Substitutions in a minibinder against an Agrobacterium GIY-YIG nuclease family protein

The target is a GIY-YIG nuclease family protein from Agrobacterium.

Target sequence: MTETAQSTVYFIRRSTDASGPVKIGFTKHLPNRLRALYTATPGGVDLVAEIQGGTRALETHLHERFSHLRLSGEWFHSDDELDRLIAQIKRAGTAAKNLFANAIEDAPSGPDQSAEVSLAAKRAEYMLSHLTSQGASLMASYEEVGSRCGVGGNAIKHLVSGRAKQITVEKFTAINAAYLDLLKHQRDQIIELINEAEDQQSAEVIEVDLLDQISALRDRLRAATQQRKGKGE

Starting binder: SSSSSRNAILSRLLRQLNRFVDEIEAAEDDDEDEDSALKSIESGLDAILSSVSSGSVSFYSVAKELFKIIVFLLDIV

The predicted pose of the binder on its target:
Amino acid sequence: MTETAQSTVYFIRRSTDASGPVKIGFTKHLPNRLRALYTATPGGVDLVAEIQGGTRALETHLHERFSHLRLSGEWFHSDDELDRLIAQIKRAGTAAKNLFANAIEDAPSGPDQSAEVSLAAKRAEYMLSHLTSQGASLMASYEEVGSRCGVGGNAIKHLVSGRAKQITVEKFTAINAAYLDLLKHQRDQIIELINEAEDQQSAEVIEVDLLDQISALRDRLRAATQQRKGKGE
Amino acid sequence: SSSSSRNAILSRLLRQLNRFVDEIEAAEDDDEDEDSALKSIESGLDAILSSVSSGSVSFYSVAKELFKIIVFLLDIV
Repeated sequence: MTETAQSTVYFIRRSTDASGPVKIGFTKHLPNRLRALYTATPGGVDLVAEIQGGTRALETHLHERFSHLRLSGEWFHSDDELDRLIAQIKRAGTAAKNLFANAIEDAPSGPDQSAEVSLAAKRAEYMLSHLTSQGASLMASYEEVGSRCGVGGNAIKHLVSGRAKQITVEKFTAINAAYLDLLKHQRDQIIELINEAEDQQSAEVIEVDLLDQISALRDRLRAATQQRKGKGE
Repeated sequence: SSSSSRNAILSRLLRQLNRFVDEIEAAEDDDEDEDSALKSIESGLDAILSSVSSGSVSFYSVAKELFKIIVFLLDIV
């Protein structure tokens, strides 16, 4: 049985300040997120509460509800209302999402599957393009990607053509795993080429077009960072 | 030739990076995982562009910095 991935809205505090500010965040992979936060925060962090099945919409609702407590970014001052909510969430356990049913039931729910279908389609398209660039026919490429994902080639064709309106967690996970495997394979090829070039001590001029692409990407990231920084204030 | 092959590899690295950034921008997320990814990519690209300013741009320096970014991103995915 394939593990079901579940999004989570989480509440953390610094371990050194158990009654201090609360970070309210969203993640698709809570264990990985907690490891990153623990490493990045001097003195560590503690998971105070979580809402299993929490969505981006729920995180937005909470950020808006407690906007008057915002300290910086996704961090909020400690407050009696927030603390009572956290206690309610802890008492509710796996039913905690139900505390917010009216607040998030009014939000459009249809785009969640659309976003997952779109991401899976784009990742499948990447794998197909890789195979066709190596000389495979499009039909053979559908069959190969399908085989790597544990689905039929027609399922891949249906997905990338935009005809699929939903995707199971099992298929979504399999497509993402195959995509990651391809990226890791490409990484391994690149490190081998770097090692070979280093051994040869060859000089090489980087094409101006590649330098322009690097600069353009840096400018994109700077603009995106400015937008997120303003949003998270 | 080997120089043409190396520039093709750098182009593939940049294509992968653009794809990661496209996915992050499209997600409408303010998730800290994505913020970490954006900061890591930005830092690596800054190191490369700083090398251009100093006149020491080479395949090795660019490839190593892009490779570090890719390794970091694969750990997050």

All structures and binding outcomes here are computed predictions, not measurements.

1. Introduced into the starting binder, aspartate 31 to tryptophan and tyrosine 60 to asparagine are predicted to be neutral for binding. In binder helix 3, Tyr60 hydrogen-bonds to the target backbone at Ala197, Glu198 and Ser202, whereas the shorter asparagine only rests against Glu198. The loop tryptophan finds no steady partner. Those hydrogen bonds seem dispensable, and the start remains the running best.

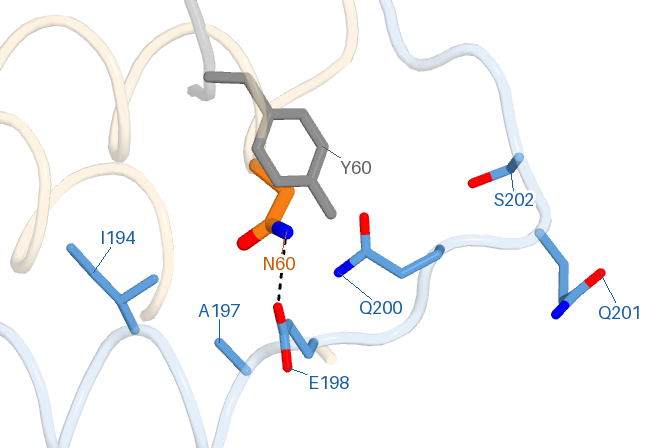
Binder tyrosine 60 (gray) to asparagine (orange), with target residues including Ala197, Glu198 and Ser202 in blue. Each close-up shows one of several predicted models, with close polar atoms joined by dashes; a bond that most other predictions lack is treated as absent in the text.

2. If aspartate 35 to phenylalanine and leucine 38 to methionine are made, binding is expected to be better. In helix 2, position 35 trades a salt bridge with target Arg228 for packing against Thr225, Arg228 and Lys229. The methionine keeps target Arg228 and also reaches Leu221 and Thr225. Broader nonpolar contact probably helps, though neither substitution is isolated. Both carry forward.

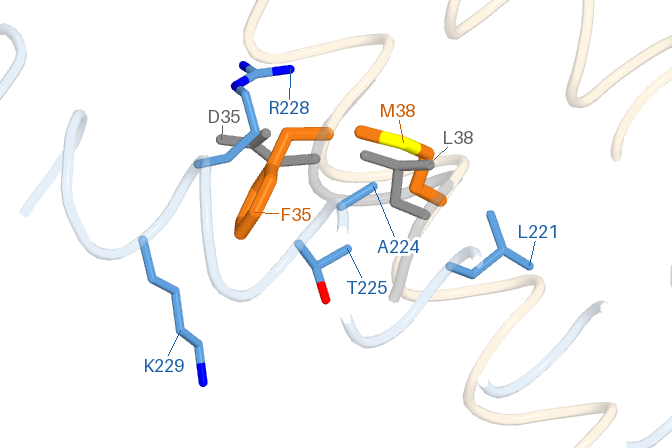
Leucine 38 to methionine and aspartate 35 to phenylalanine, with target Leu221, Thr225, Arg228 and Lys229.

3. Relative to the running best, aspartate 29 to glutamine with glutamate 32 to tryptophan is predicted to disfavor complex formation. Binder Glu32 has a salt bridge to target Lys23 and a backbone hydrogen bond to Arg33, and tryptophan keeps neither. Loop position 29 loses only a glancing contact, so the glutamate looks the costlier loss. The mutant is dropped.

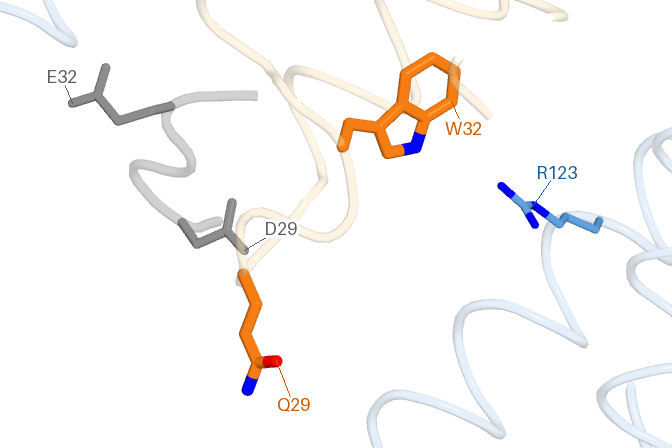
Glutamate 32 to tryptophan and aspartate 29 to glutamine, with target Arg123.

4. Serine 2 to alanine, asparagine 7 to tryptophan and glutamate 42 to lysine are worth a look, because together they severely impair predicted binding. The mutant cannot be placed reliably and is discarded. Binder Asn7 had hydrogen-bonded to target Glu207, while binder Glu42 lay against target Arg218 and paired with Arg222. Lysine there would plausibly be repelled, though the bulky tryptophan could also contribute.

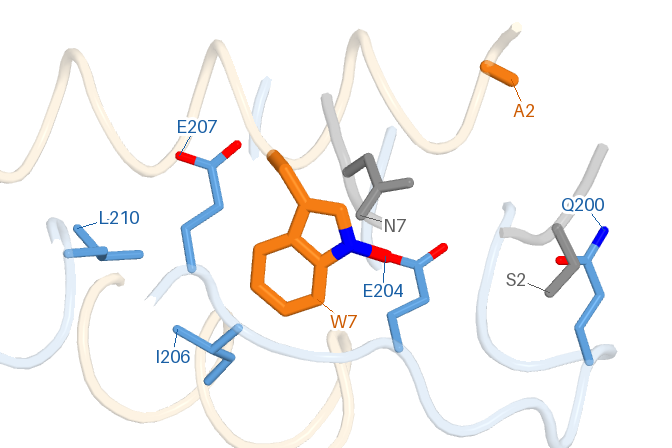
Asparagine 7 to tryptophan and serine 2 to alanine, with target Gln200, Glu207 and Leu210.

5. The mutant with serine 2 to arginine and serine 3 to leucine is modelled to bind about as well as the running best. Both serines, at the start of helix 1, merely graze the target. Arginine now hydrogen-bonds to target Gln200 and leucine meets Glu204, but binder Arg6 loses contacts with those same residues, perhaps cancelling the gain. Neither is kept.

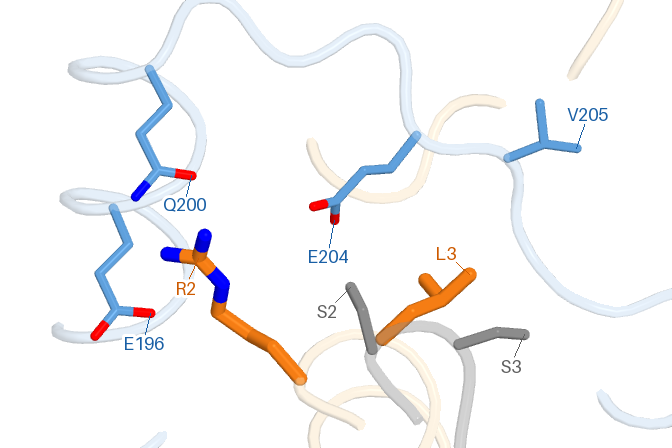
Serine 3 to leucine and serine 2 to arginine, with target Gln200 and Glu204.

6. Introduced together, aspartate 22 to glutamate and glutamate 32 to alanine are a predicted setback for binding, and are not retained. Despite keeping its charge, position 22 loses its salt bridge to target Arg220, suggesting that length matters. Alanine gives up target Lys23 and Arg33. Either loss could account for the result.

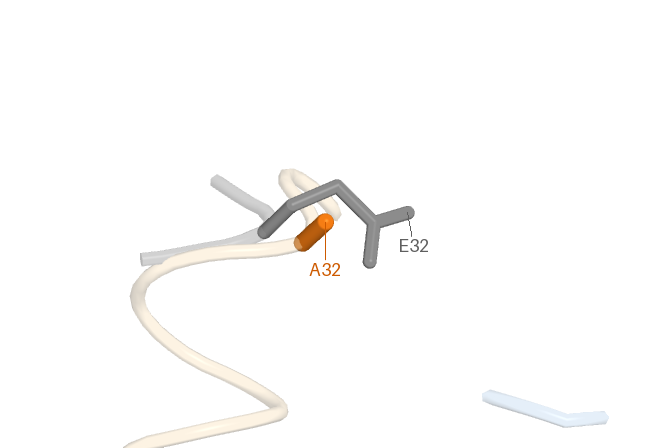
Glutamate 32 to alanine, with no target residue near enough to draw.

7. If serine 5 to arginine and phenylalanine 67 to aspartate are made, binding is expected to be far better. In helix 3, Phe67 lies against target Arg187, Ile191 and Ile194; aspartate keeps the Ile191 contact and forms a salt bridge with Arg187. Binder Gln16 and Arg19 gain hydrogen bonds to the target backbone. Since binder Arg5 only brushes target Gln200, the new charge pair is the likelier cause, though it is not tested alone. Both substitutions join the running best.

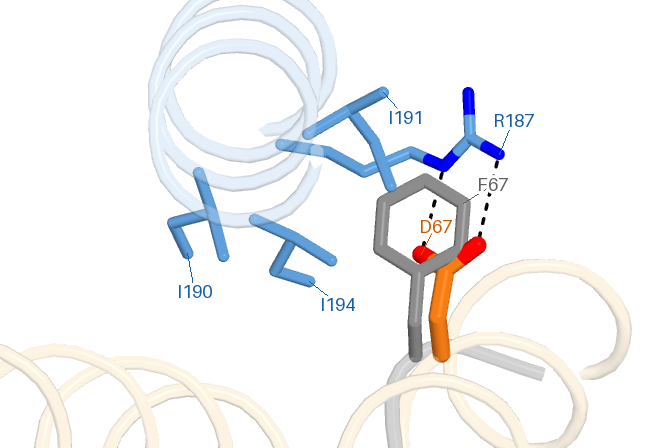
Phenylalanine 67 to aspartate, with target Arg187, Ile191 and Ile194.

8. Relative to the running best, serine 3 to arginine with arginine 6 to asparagine seems to leave modelled complex formation unaffected. The salt bridge to target Glu204 passes from binder position 6 to position 3, about one helical turn away, and asparagine preserves the hydrogen bond to target Ser202. It looks like an even exchange, and the running best stands.

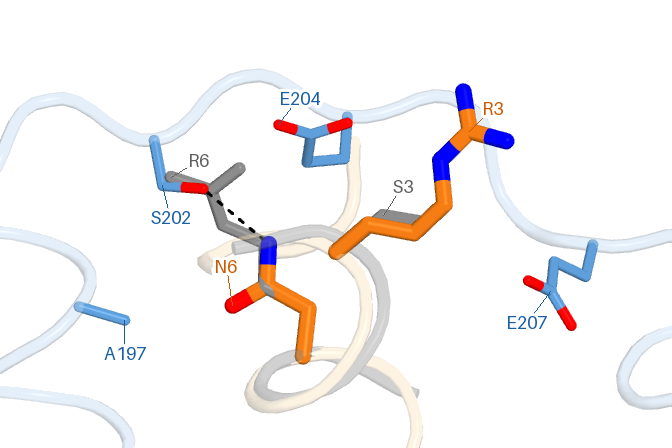
Arginine 6 to asparagine and serine 3 to arginine, with target Ser202 and Glu204.

9. Isoleucine 9 to glutamate and glutamate 23 to alanine deserve a look, because they greatly weaken predicted binding. Each removes a chemical match from helix 1. The isoleucine had nestled against target Leu193 and Ile194, a poor setting for a charge, and the original glutamate had paired with target Arg123 and hydrogen-bonded to Tyr179. Neither replacement holds a contact, the binder shifts, and the mutant is dropped.

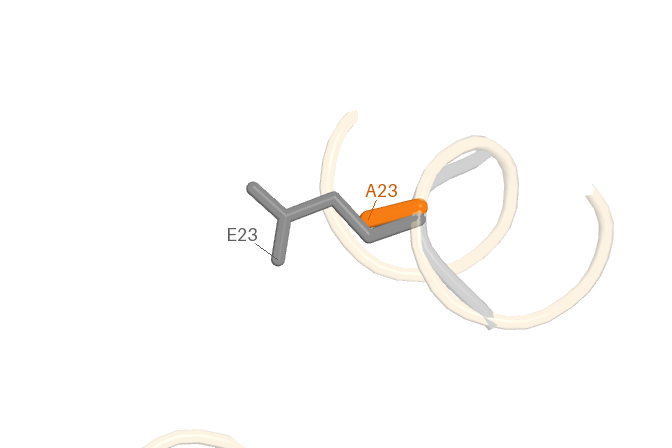
Glutamate 23 to alanine, with no target residue within drawing range.

10. The mutant with isoleucine 9 to leucine and leucine 45 to glutamine is predicted to bind far worse, with no dependable bound arrangement, and is set aside. In helix 2, Leu45 had sat against target Ile214, Leu217 and Arg218. Burying a polar amide there is probably costly, although altered branching at binder position 9 may also matter.

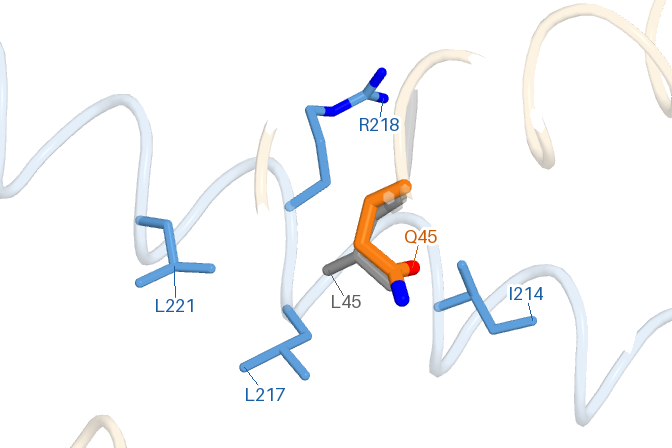
Leucine 45 to glutamine, with target Ile214, Leu217 and Arg218.

11. Introduced into this binder, glutamate 28 to aspartate and leucine 45 to arginine are a large setback for predicted binding. Again no trustworthy complex emerges, and neither is kept. Binder Glu28 sits in a loop without a steady partner, so suspicion falls on placing a long, charged side chain against the target's hydrophobic Ile214 and Leu217, beside its positive Arg218.

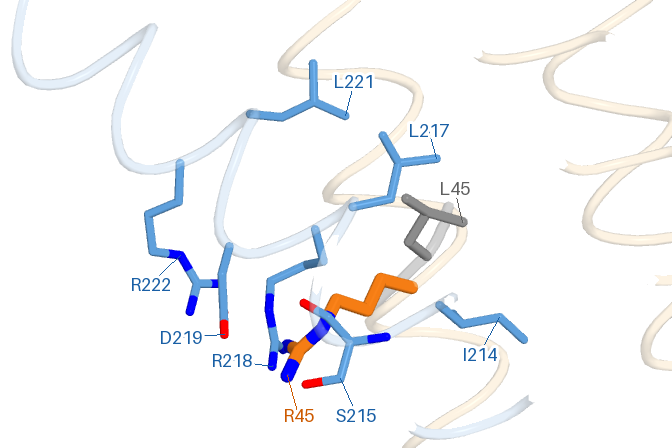
Leucine 45 to arginine, with target Ile214, Leu217, Arg218 and Leu221.

12. If asparagine 18 to alanine, leucine 49 to isoleucine and tyrosine 60 to glutamine are made, binding is expected to be better. In helix 2, Ile49 keeps target Ile214, Ser215 and Arg218 and adds Leu211. Binder Gln60 exchanges the ring's packing for a hydrogen bond to the backbone of target Ile194, while the alanine surrenders one to target Arg220. A closer hydrophobic fit may outweigh that loss, but the credit cannot be divided. All three carry forward.

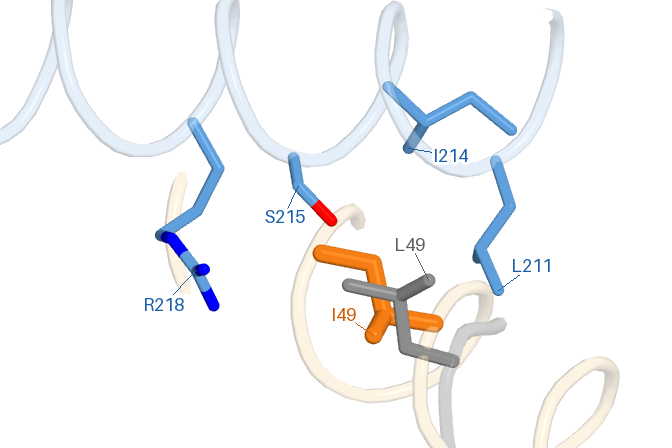
Leucine 49 to isoleucine, with target Leu211, Ile214, Ser215 and Arg218.

13. Relative to the running best, serine 3 to arginine, glutamate 28 to aspartate and leucine 73 to phenylalanine leave predicted complex formation about the same. The aspartate gains a salt bridge to target Lys28, the arginine only skims the surface, and position 73 stays out of steady contact. None is adopted, but tolerance of the aspartate here further implicates binder Arg45 in mutant 11.

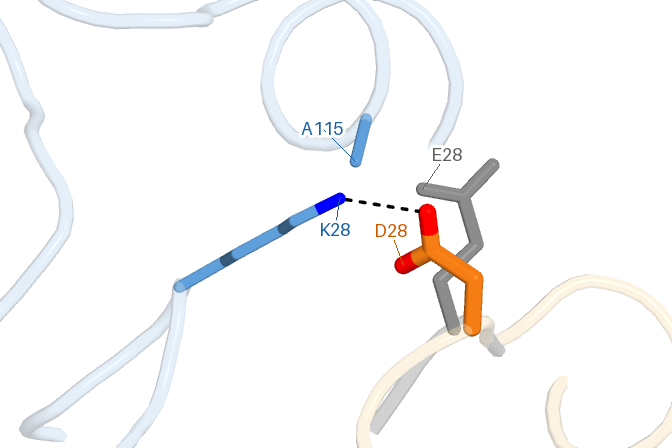
Glutamate 28 to aspartate, with target Lys28 and Ala115.

14. Isoleucine 9 to phenylalanine and leucine 45 to tryptophan merit attention, because they sharply impair modelled binding. Both rings find partners: phenylalanine on target Gln189, Ile190 and Leu193, tryptophan on target Ile214, Leu217 and Leu221. Yet the binder moves, and its Asn7 and Gln16 lose hydrogen bonds to the target. Excess bulk at one or both sites probably spoils the fit. The mutant is discarded.

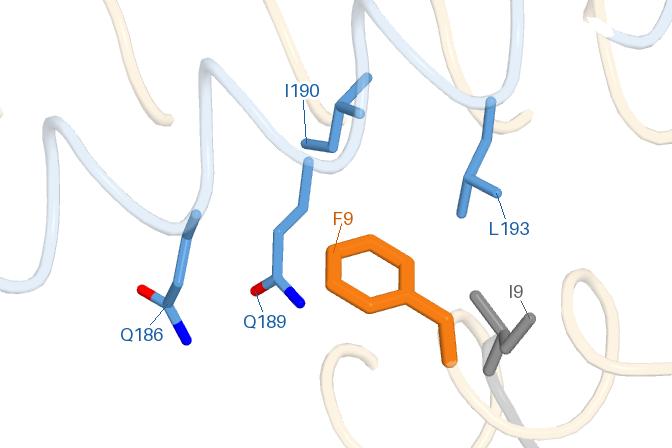
Isoleucine 9 to phenylalanine, with target Gln189, Ile190 and Leu193.

15. The mutant with serine 54 to aspartate and valine 71 to glutamate is predicted to bind about as well, and is not taken up. Position 54 has no steady partner either way. In helix 3, Glu71 adds a salt bridge to target Arg187, which may offer little because binder Asp67 already pairs with that arginine.

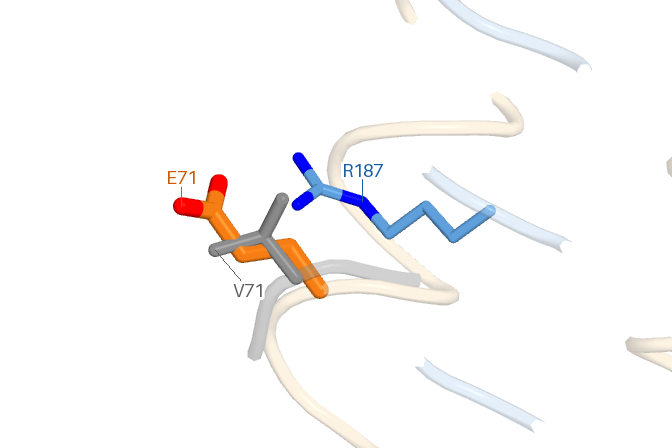
Valine 71 to glutamate, with target Arg187.

The best design overall is mutant 12, predicted to bind far better than the start, with a confidently modelled interface. Its new residues are Arg5, Ala18, Phe35, Met38, Ile49, Gln60 and Asp67.

Final binder: SSSSRRNAILSRLLRQLARFVDEIEAAEDDDEDEFSAMKSIESGLDAIISSVSSGSVSFQSVAKELDKIIVFLLDIV

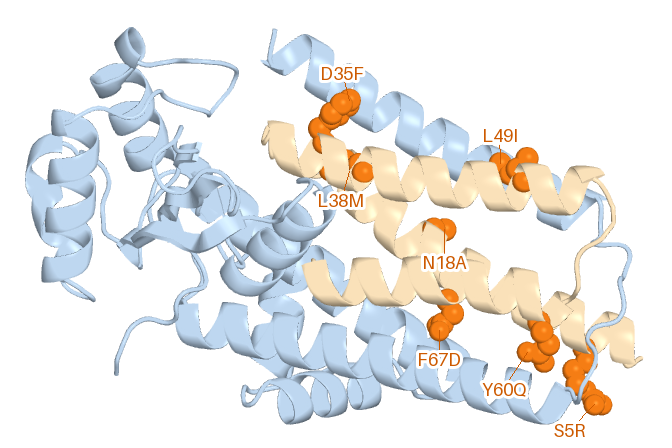
The final complex, with the target pale blue, the binder pale orange and substituted side chains as orange spheres.

The predictions favor a binder that covers the hydrophobic faces of the target's helices with medium-sized aliphatic side chains: Ile9 against target Leu193 and Ile194, Leu45 against target Leu217, and Ile49 against target Leu211 and Ile214. Near target Thr225, they favor the nonpolar binder pair Phe35 and Met38.

Around this core, they favor acids facing the target's arginines: binder Asp67, Glu23, Asp22 and Glu42 opposite target Arg187, Arg123, Arg220 and Arg222, respectively. Binder Asn7 seems worth keeping for its hydrogen bond to target Glu207. Binder Glu32 is also best left alone, although it has no steady contact in the final complex.

Because every mutant combines substitutions, these assignments are inferences. The clearest thing to avoid is a polar, charged or oversized residue at binder position 45, followed by replacing Ile9 or disturbing the paired acids. Extra contacts at the binder's amino terminus, or further salt bridges from positions 28 and 71, bring no predicted gain.